Scientist: The target is a DUF3168 domain-containing protein from Odoribacter splanchnicus: MKQEISTLIYDTLKGIVEIYPVLADVEDSKNLPVPYAIYQLKESGNKTKETVKKVYDTGIFIVTDTYEIAWEIIHKVEEAINLLDRSSICVSAITGEVKYDGEDRRYVGEMSFTIKKL

The starting nanobody, numbered sequentially along its chain, is: DVQLVESGGGLVQPGGSLRLSCAASGRTDSIYAMGWFRQAPGKEREFVVAIGRLGITVDAVSLEGRFTISRDNAKNTVYLQINSLRPEDTAVYYCASSRSPLRWLSGSEGAFNYWGQGTLVTVSS

Folding the sequences together gives this model.
């Protein structure tokens, strides 16, 4: 289930930006050519009477040279993720912001959203 | 530039729960993530959990999800909820913050720039 969702995120975004799971060595990411993205996936579940719903809290971190490219990629990712909501997955709470990392001299777009498999 | 003050430590019975707090002050607009480390007697300090500005969390796999971080942005405060406490959870718990929007995801001590003085949690009968 978690691996299935991880594959879905990768497949959805690979045509938009070079994407890596957070489990990749973050120290090596300092040298990656921009733009690229890293995703983080955290599984949680609530038991109700006779059902278990799995919830995936997803973060996407988009590293770019410019503010405008960061927002462009955020919007493309948002559009792509929303298309998943129409198929077999419920996507909610999509948020995003762009910050400048003065130490690395890169813009970082951060997106957060929740995936529930129906 | 950033000051971190932990609270909520103390003596607790095995199987119990405890909630630690960490309040940030100073240049809090530079904080991208906050998290918790711990150091048990005779052991190296280890990563527990961290939370980013938009609520994304990373936790240490070895802790099996018993540690939950949450944040209150209005108070610039993060909380560590520790459930099903075991004697091996006895440690000094340190709050830490990162000014990097990305590096904190590794859970490495080097990714965190500012540290609190720690609060002791003791788990015993």
């Amino acid at each position: 289930m978690k691996q299935e969702i991880s594959t879905l995120i990768y497949d959805t975004l690979k045509g938009i930006v070079e994407i890596y799971p957070v489990l990749a060595d973050v120290e090596d990411s300092k040298n990656l050519p921009v733009p690229y993205a890293i995703y983080q996936l955290k599984e949680s579940g609530n038991k109700t009477k006779e059902t278990v719903k799995k919830v995936y809290d997803t973060g996407i971190f988009i590293v770019t040279d410019t503010y405008e490219i960061a927002w462009e990629i955020i919007h493309k990712v948002e559009e792509a993720i929303n298309l998943l909501d129409r198929s077999s997955i419920c996507v909610s709470a999509i948020t995003g912001e762009v910050k400048y990392d003065g130490e690395d001299r890169r813009y970082v777009g951060e997106m957060s959203f929740t995936i529930k498999k129906l | 530039d950033v000051q971190l003050v932990e609270s909520g430590g103390g003596l607790v019975q095995p199987g119990g729960s405890l909630r630690l707090s960490c309040a940030a002050s100073g240049r809090t607009d530079s904080i991208y993530a906050m998290g918790w480390f711990r150091q048990a007697p005779g052991k190296e300090r280890e990563f527990v959990v961290a939370i980013g500005r938009l609520g994304i969390t990373v936790d240490a796999v070895s802790l099996e999800g018993r540690f939950t971080i949450s944040r209150d942005n209005a108070k610039n405060t993060v909380y560590l909820q520790i459930n099903s406490l075991r004697p091996e959870d006895t440690a000094v718990y340190y709050c830490a913050s990162s000014r990097s929007p990305l590096r904190w995801l590794s859970g490495s001590e080097g990714a965190f720039n500012y540290w609190g003085q720690g609060t002791l949690v003791t788990v015993s009968s």

Colleague: All structures and outcomes here come from computation, and none is confirmed by experiment.

Scientist: What does L105F do in the binder's CDR3?

Colleague: Predicted affinity falls. Leu105 rests against the target's Val22 and Phe61, and with phenylalanine there the binder cannot be placed reliably. The ring may be too bulky for that hydrophobic spot.

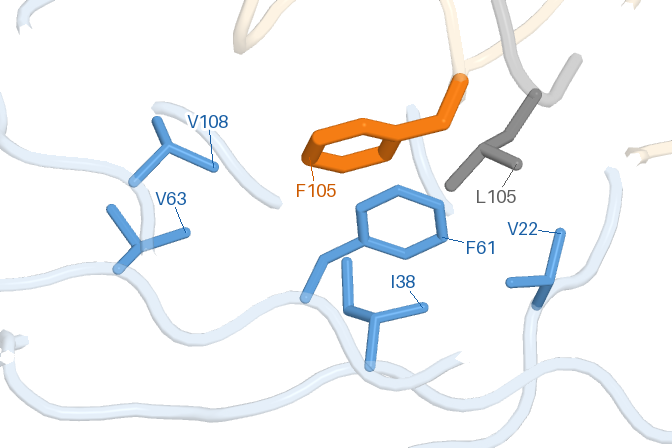
L105F is shown by target Val22, Ile38 and Phe61, with the old side chain gray, the new one orange and target residues blue. Only one of the repeated predictions is pictured each time, with dashes for its possible hydrogen bonds; a bond that most other predictions lack is treated as absent in the text.

Scientist: How about Y32F+R103L?

Colleague: The calculation disfavors it. Tyr32 in CDR1 lies against target Lys99, while Arg103 in CDR3 forms salt bridges with target Glu103 and Asp104. The candidate has no dependable binding mode. Losing those bridges is a plausible cause, but the two mutations aren't separated.

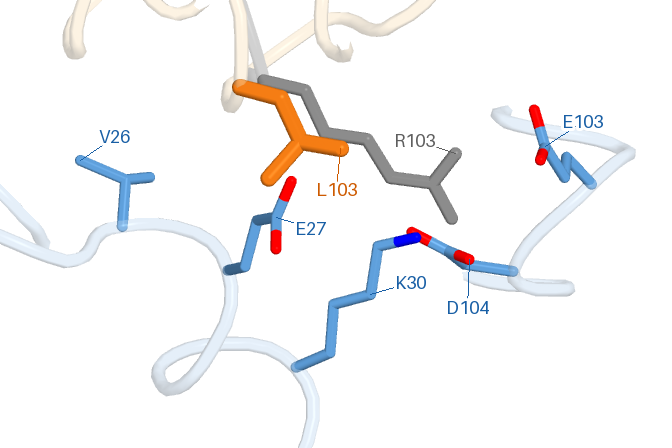
R103L is shown with target Lys30, Glu103 and Asp104.

Scientist: And I56S+R103L?

Colleague: Computed binding goes down sharply, and the placement is uncertain. Besides removing the arginine, this shrinks CDR2's Ile56, which covers target Gly59, Phe61, Glu110 and Ser112. Nonpolar contact and charge pairing are probably lost together.

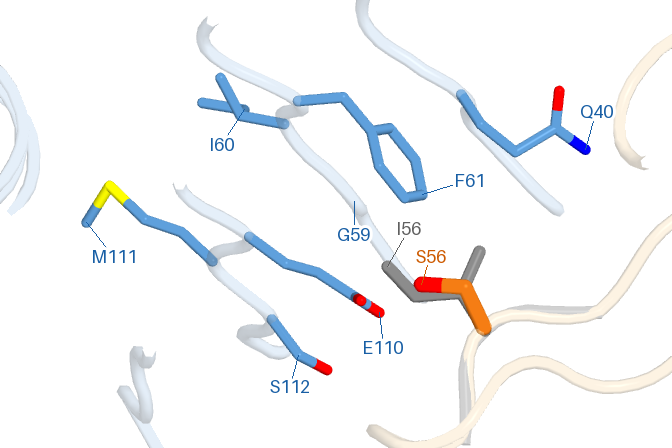
I56S is laid onto the earlier design's pose, near target Gly59, Phe61, Glu110 and Ser112.

Scientist: What happens with T57I+R103S?

Colleague: By the model, it is far less likely to bind. The binder's Thr57 hydrogen-bonds to target Gln40 through its backbone and to Lys42 through its side chain. Isoleucine lacks that hydroxyl, and serine cannot replace Arg103's charge. Either could matter, but there is no trustworthy complex to inspect.

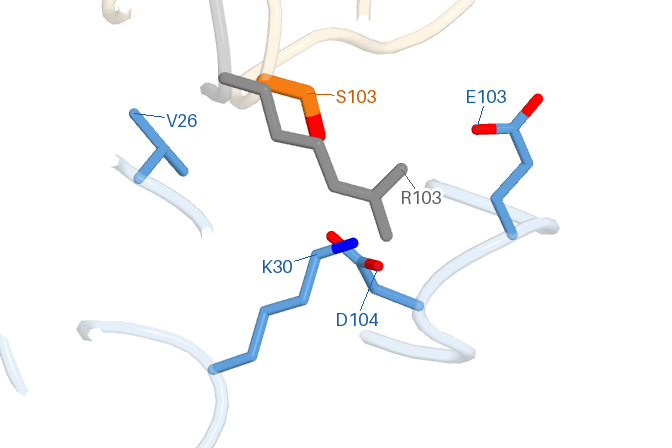
R103S is shown beside target Lys30, Glu103 and Asp104.

Scientist: What about R53S in CDR2?

Colleague: Predicted affinity rises, making this the current lead. Arg53 forms a salt bridge with target Glu97 but also presses against the positively charged Lys99. Serine hydrogen-bonds to both, which probably relieves repulsion while keeping a polar link. Elsewhere, binder Leu54 gains contact with target Met111, binder Asp59 pairs with target Lys42, and binder Leu105 leaves target Val22.

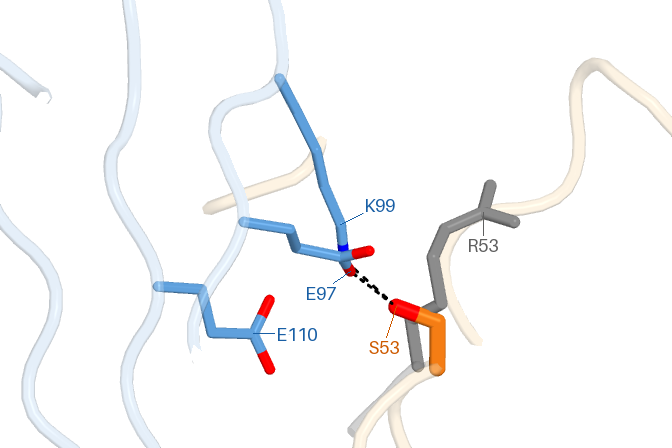
R53S is shown with target Glu97, Lys99 and Glu110.

Scientist: With R53S carried forward, how does L105M fare?

Colleague: It is disfavored by the calculation. Methionine keeps leucine's contact with target Phe61 and also reaches Gln40, so the contacts alone don't explain the result. Leucine's branched, less flexible shape may fit better.

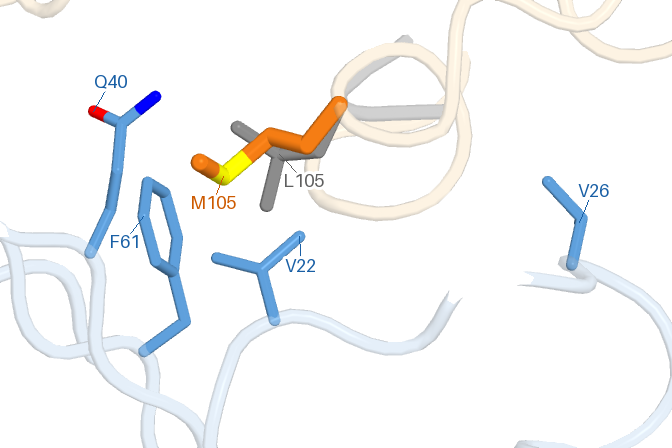
L105M is shown among target Val22, Val26, Gln40 and Phe61.

Scientist: And L105F on this background?

Colleague: Predicted affinity falls steeply. Leucine touches target Phe61 in the current lead, whereas the phenylalanine candidate again finds no convincing placement. Both replacements tried here are hydrophobic, which suggests that shape matters too.

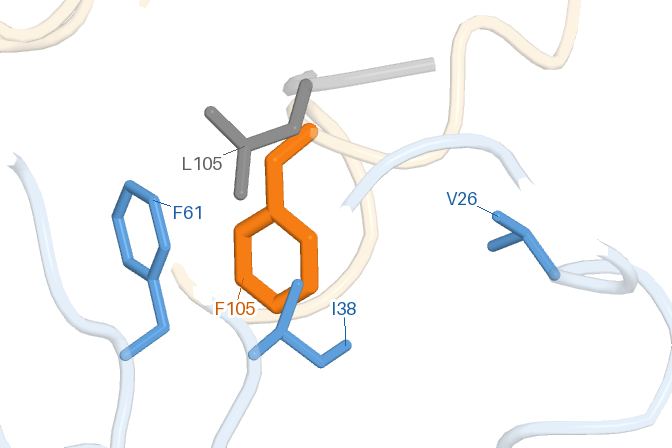
L105F is shown near target Val26, Ile38 and Phe61.

Scientist: What does L54F give?

Colleague: Computed binding goes down. Leu54 lies across target Glu97, Glu110, Met111 and Ser112, and the ring trades Met111 for Gly96. Binder Ser53 also loses its hydrogen bond to Glu97, and binder Ile56 its contact with Ser112, so the extra bulk may unsettle its CDR2 neighbors.

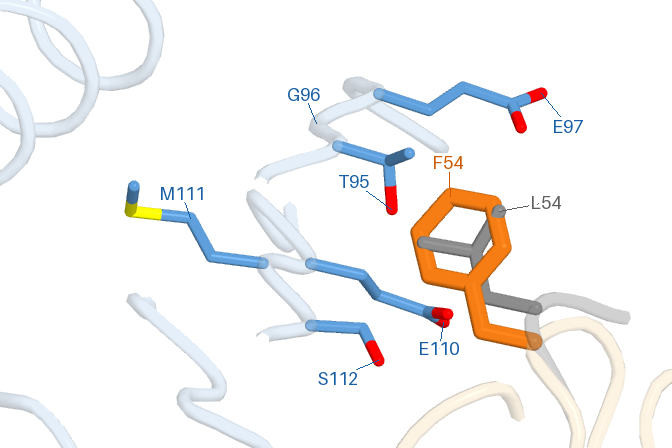
L54F is shown with target Gly96, Glu97, Glu110, Met111 and Ser112.

Scientist: What about reversing a charge with R103D?

Colleague: Predicted affinity is essentially unchanged, and the current lead stays. Arginine pairs with target Glu103 and Asp104 but sits near Lys30. Aspartate pairs with Lys30 but sits near those two acids. In this patch of mixed charge, attraction and repulsion seem simply to swap places.

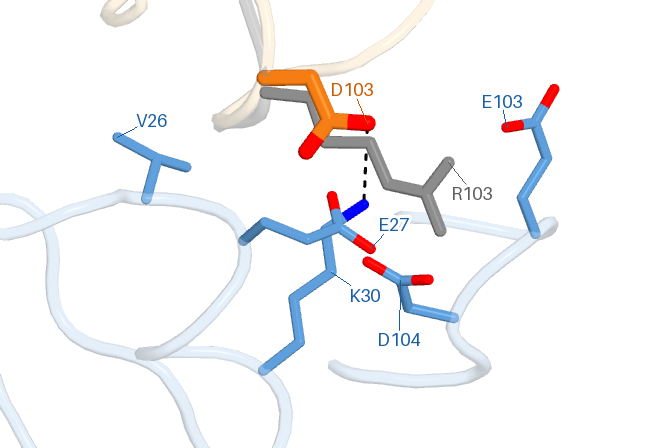
R103D is shown with target Glu27, Lys30, Glu103 and Asp104.

Scientist: And R103W+G110K?

Colleague: The calculation strongly disfavors the pair, and no reliable complex emerges. Tryptophan cannot form Arg103's salt bridges, while lysine adds a long charged chain where binder Gly110 only grazes target Glu27. Crowding is possible, but neither mutation can be singled out.

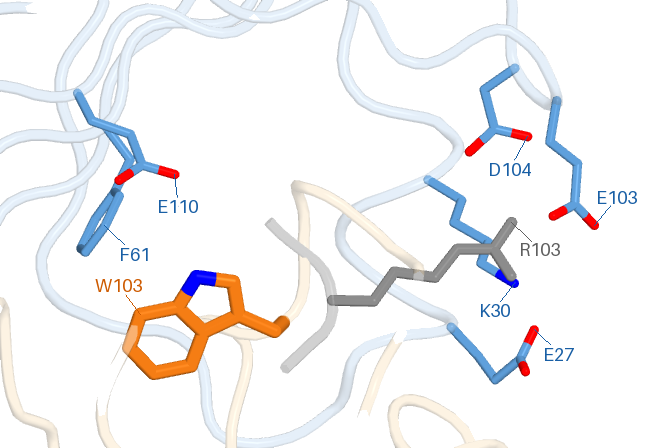
R103W is shown near target Glu27, Lys30, Glu103 and Asp104.

Scientist: How does I56T+V58I do?

Colleague: It is more likely to bind, by the model, and becomes the current lead. Thr56 keeps isoleucine's contacts with target Gly59 and Phe61, and exchanges Glu110 and Ser112 for Gln40. Ile58 settles against Gln40, which valine only brushes. Binder Leu54 also gains a backbone hydrogen bond to target Ser112 and touches Gly96 instead of Met111. The loop may fit this partly polar surface better, though the credit belongs to the pair.

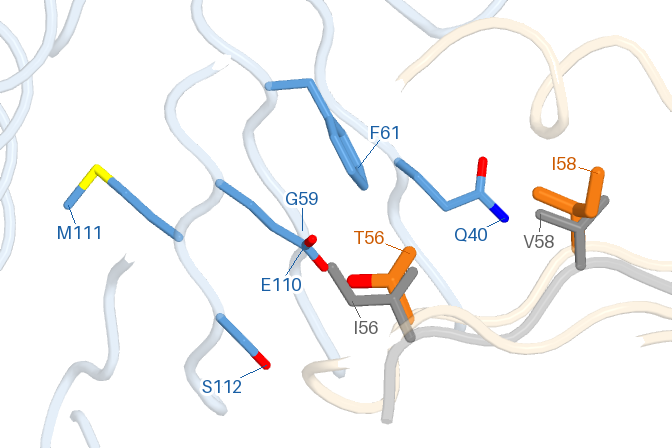
I56T+V58I is shown with target Gln40, Gly59, Phe61, Glu110 and Ser112.

Scientist: Building on that, what about L54Q+R99N?

Colleague: Computed binding goes down. Gln54 adds hydrogen bonds to target Thr95, Glu97 and the Gly96 backbone, but binder Ser53 and Thr57 lose theirs to target Glu97 and Gln40, respectively. Binder position 99 has no lasting contact before or after. The new bonds may not repay those losses and the cost of stripping water from glutamine.

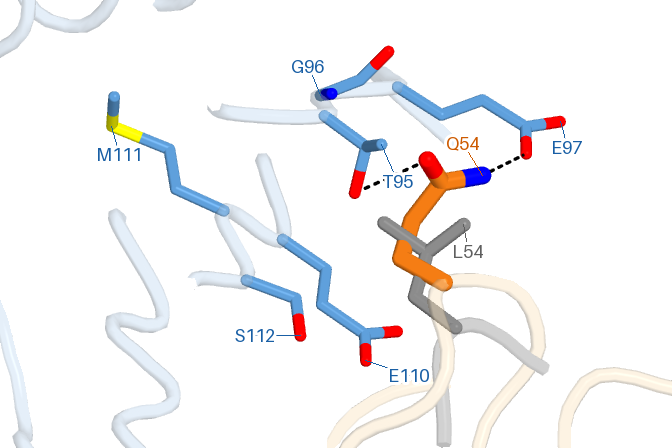
L54Q is shown beside target Thr95, Gly96, Glu97 and Ser112.

Scientist: What comes of P101L+N113P?

Colleague: This candidate is less likely to bind, by the model. Leu101 keeps proline's contacts with target Lys99, Asp101 and Val108 and adds a backbone hydrogen bond to Asp101. However, binder Leu54 loses its hold on target Ser112. Binder position 113 stays off the interface, but removing one proline and adding another could reshape CDR3 and shift the binder.

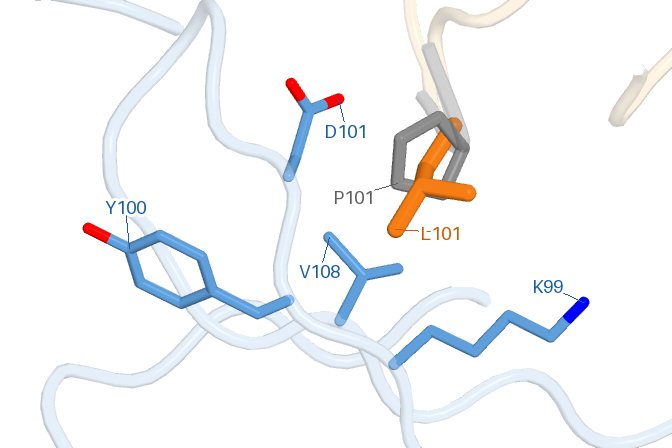
P101L is shown with target Lys99, Asp101 and Val108.

Scientist: And D59S+N113G?

Colleague: Computed binding holds level, so neither is kept. In the current lead, Asp59 only skims target Lys42, and serine makes no persistent contact. Nor does either residue at binder position 113, so there seems little to lose.

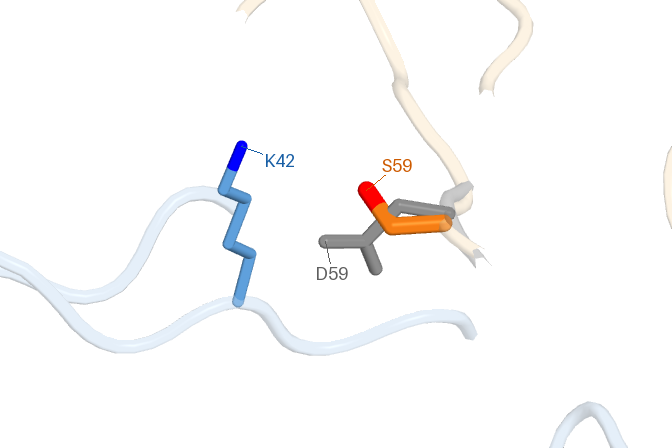
D59S is shown next to target Lys42.

Scientist: What about Y32V+G52S?

Colleague: The calculation favors it, and both mutations join the current lead. Valine still touches target Lys99, as tyrosine does, while Ser52 hydrogen-bonds to target Glu110 where glycine has no stable contact. That bond may help, although its effect isn't isolated. The gain comes despite binder Ser53 and Thr57 losing their hydrogen bonds to target Glu97 and Lys42.

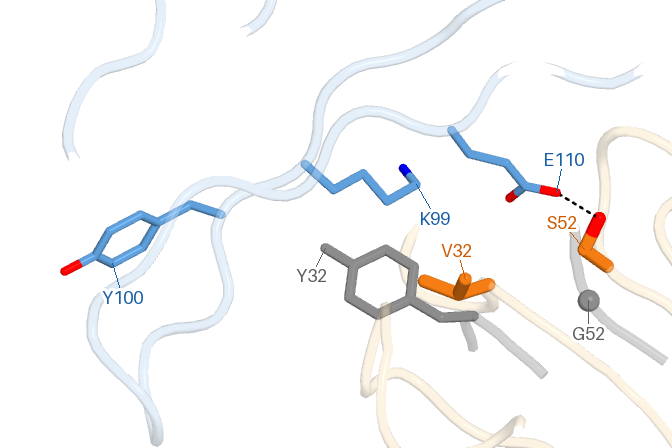
Y32V+G52S is shown with target Lys99, Tyr100 and Glu110.

Scientist: How does D59E fare?

Colleague: Predicted affinity stays about the same, and aspartate remains. Asp59 now forms a salt bridge with target Lys42 that the longer glutamate doesn't maintain, which suggests the bridge contributes little.

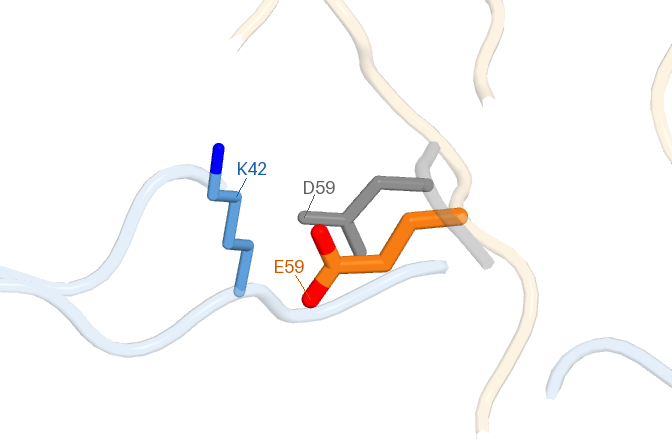
D59E is shown beside target Lys42.

Scientist: Which design is best overall?

Colleague: The one carrying Y32V+G52S+R53S+I56T+V58I, whose predicted affinity is far above that of the start: DVQLVESGGGLVQPGGSLRLSCAASGRTDSIVAMGWFRQAPGKEREFVVAISSLGTTIDAVSLEGRFTISRDNAKNTVYLQINSLRPEDTAVYYCASSRSPLRWLSGSEGAFNYWGQGTLVTVSS

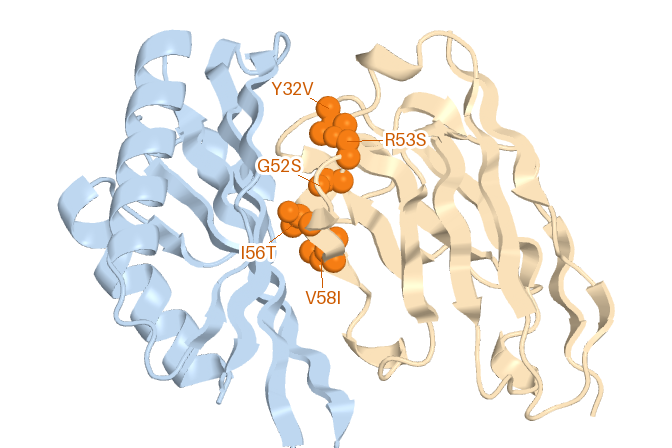
The whole final complex is shown with the target pale blue, the binder pale orange and side chains that differ from the start as orange spheres.

Scientist: So what does this target want from a binder?

Colleague: The predictions favor a hydrophobic CDR3 patch, with Leu102, Trp104 and Leu105 gathered around target Phe61 and Pro101 against target Asp101 and Val108. At binder position 103, arginine pairs with nearby target acids, though aspartate does about as well. Every candidate with an uncharged residue there is disfavored, but each also carries a second mutation.

In CDR2, they favor small hydroxyl side chains at 52, 53 and 56, with Ser52 and Thr56 hydrogen-bonding to target Glu110, and Thr56 to target Ser112 as well. Leu54 spans the neighboring target strands, Thr57's backbone holds target Gln40, and isoleucine at 58 is favored together with Thr56. In CDR1, valine suffices to touch target Lys99.

They argue against arginine at binder position 53 beside that lysine, aromatic rings in place of Leu54 or Leu105, and methionine at 105. Added hydrogen bonds are no guarantee of better predicted binding, so each needs weighing against the contacts lost elsewhere.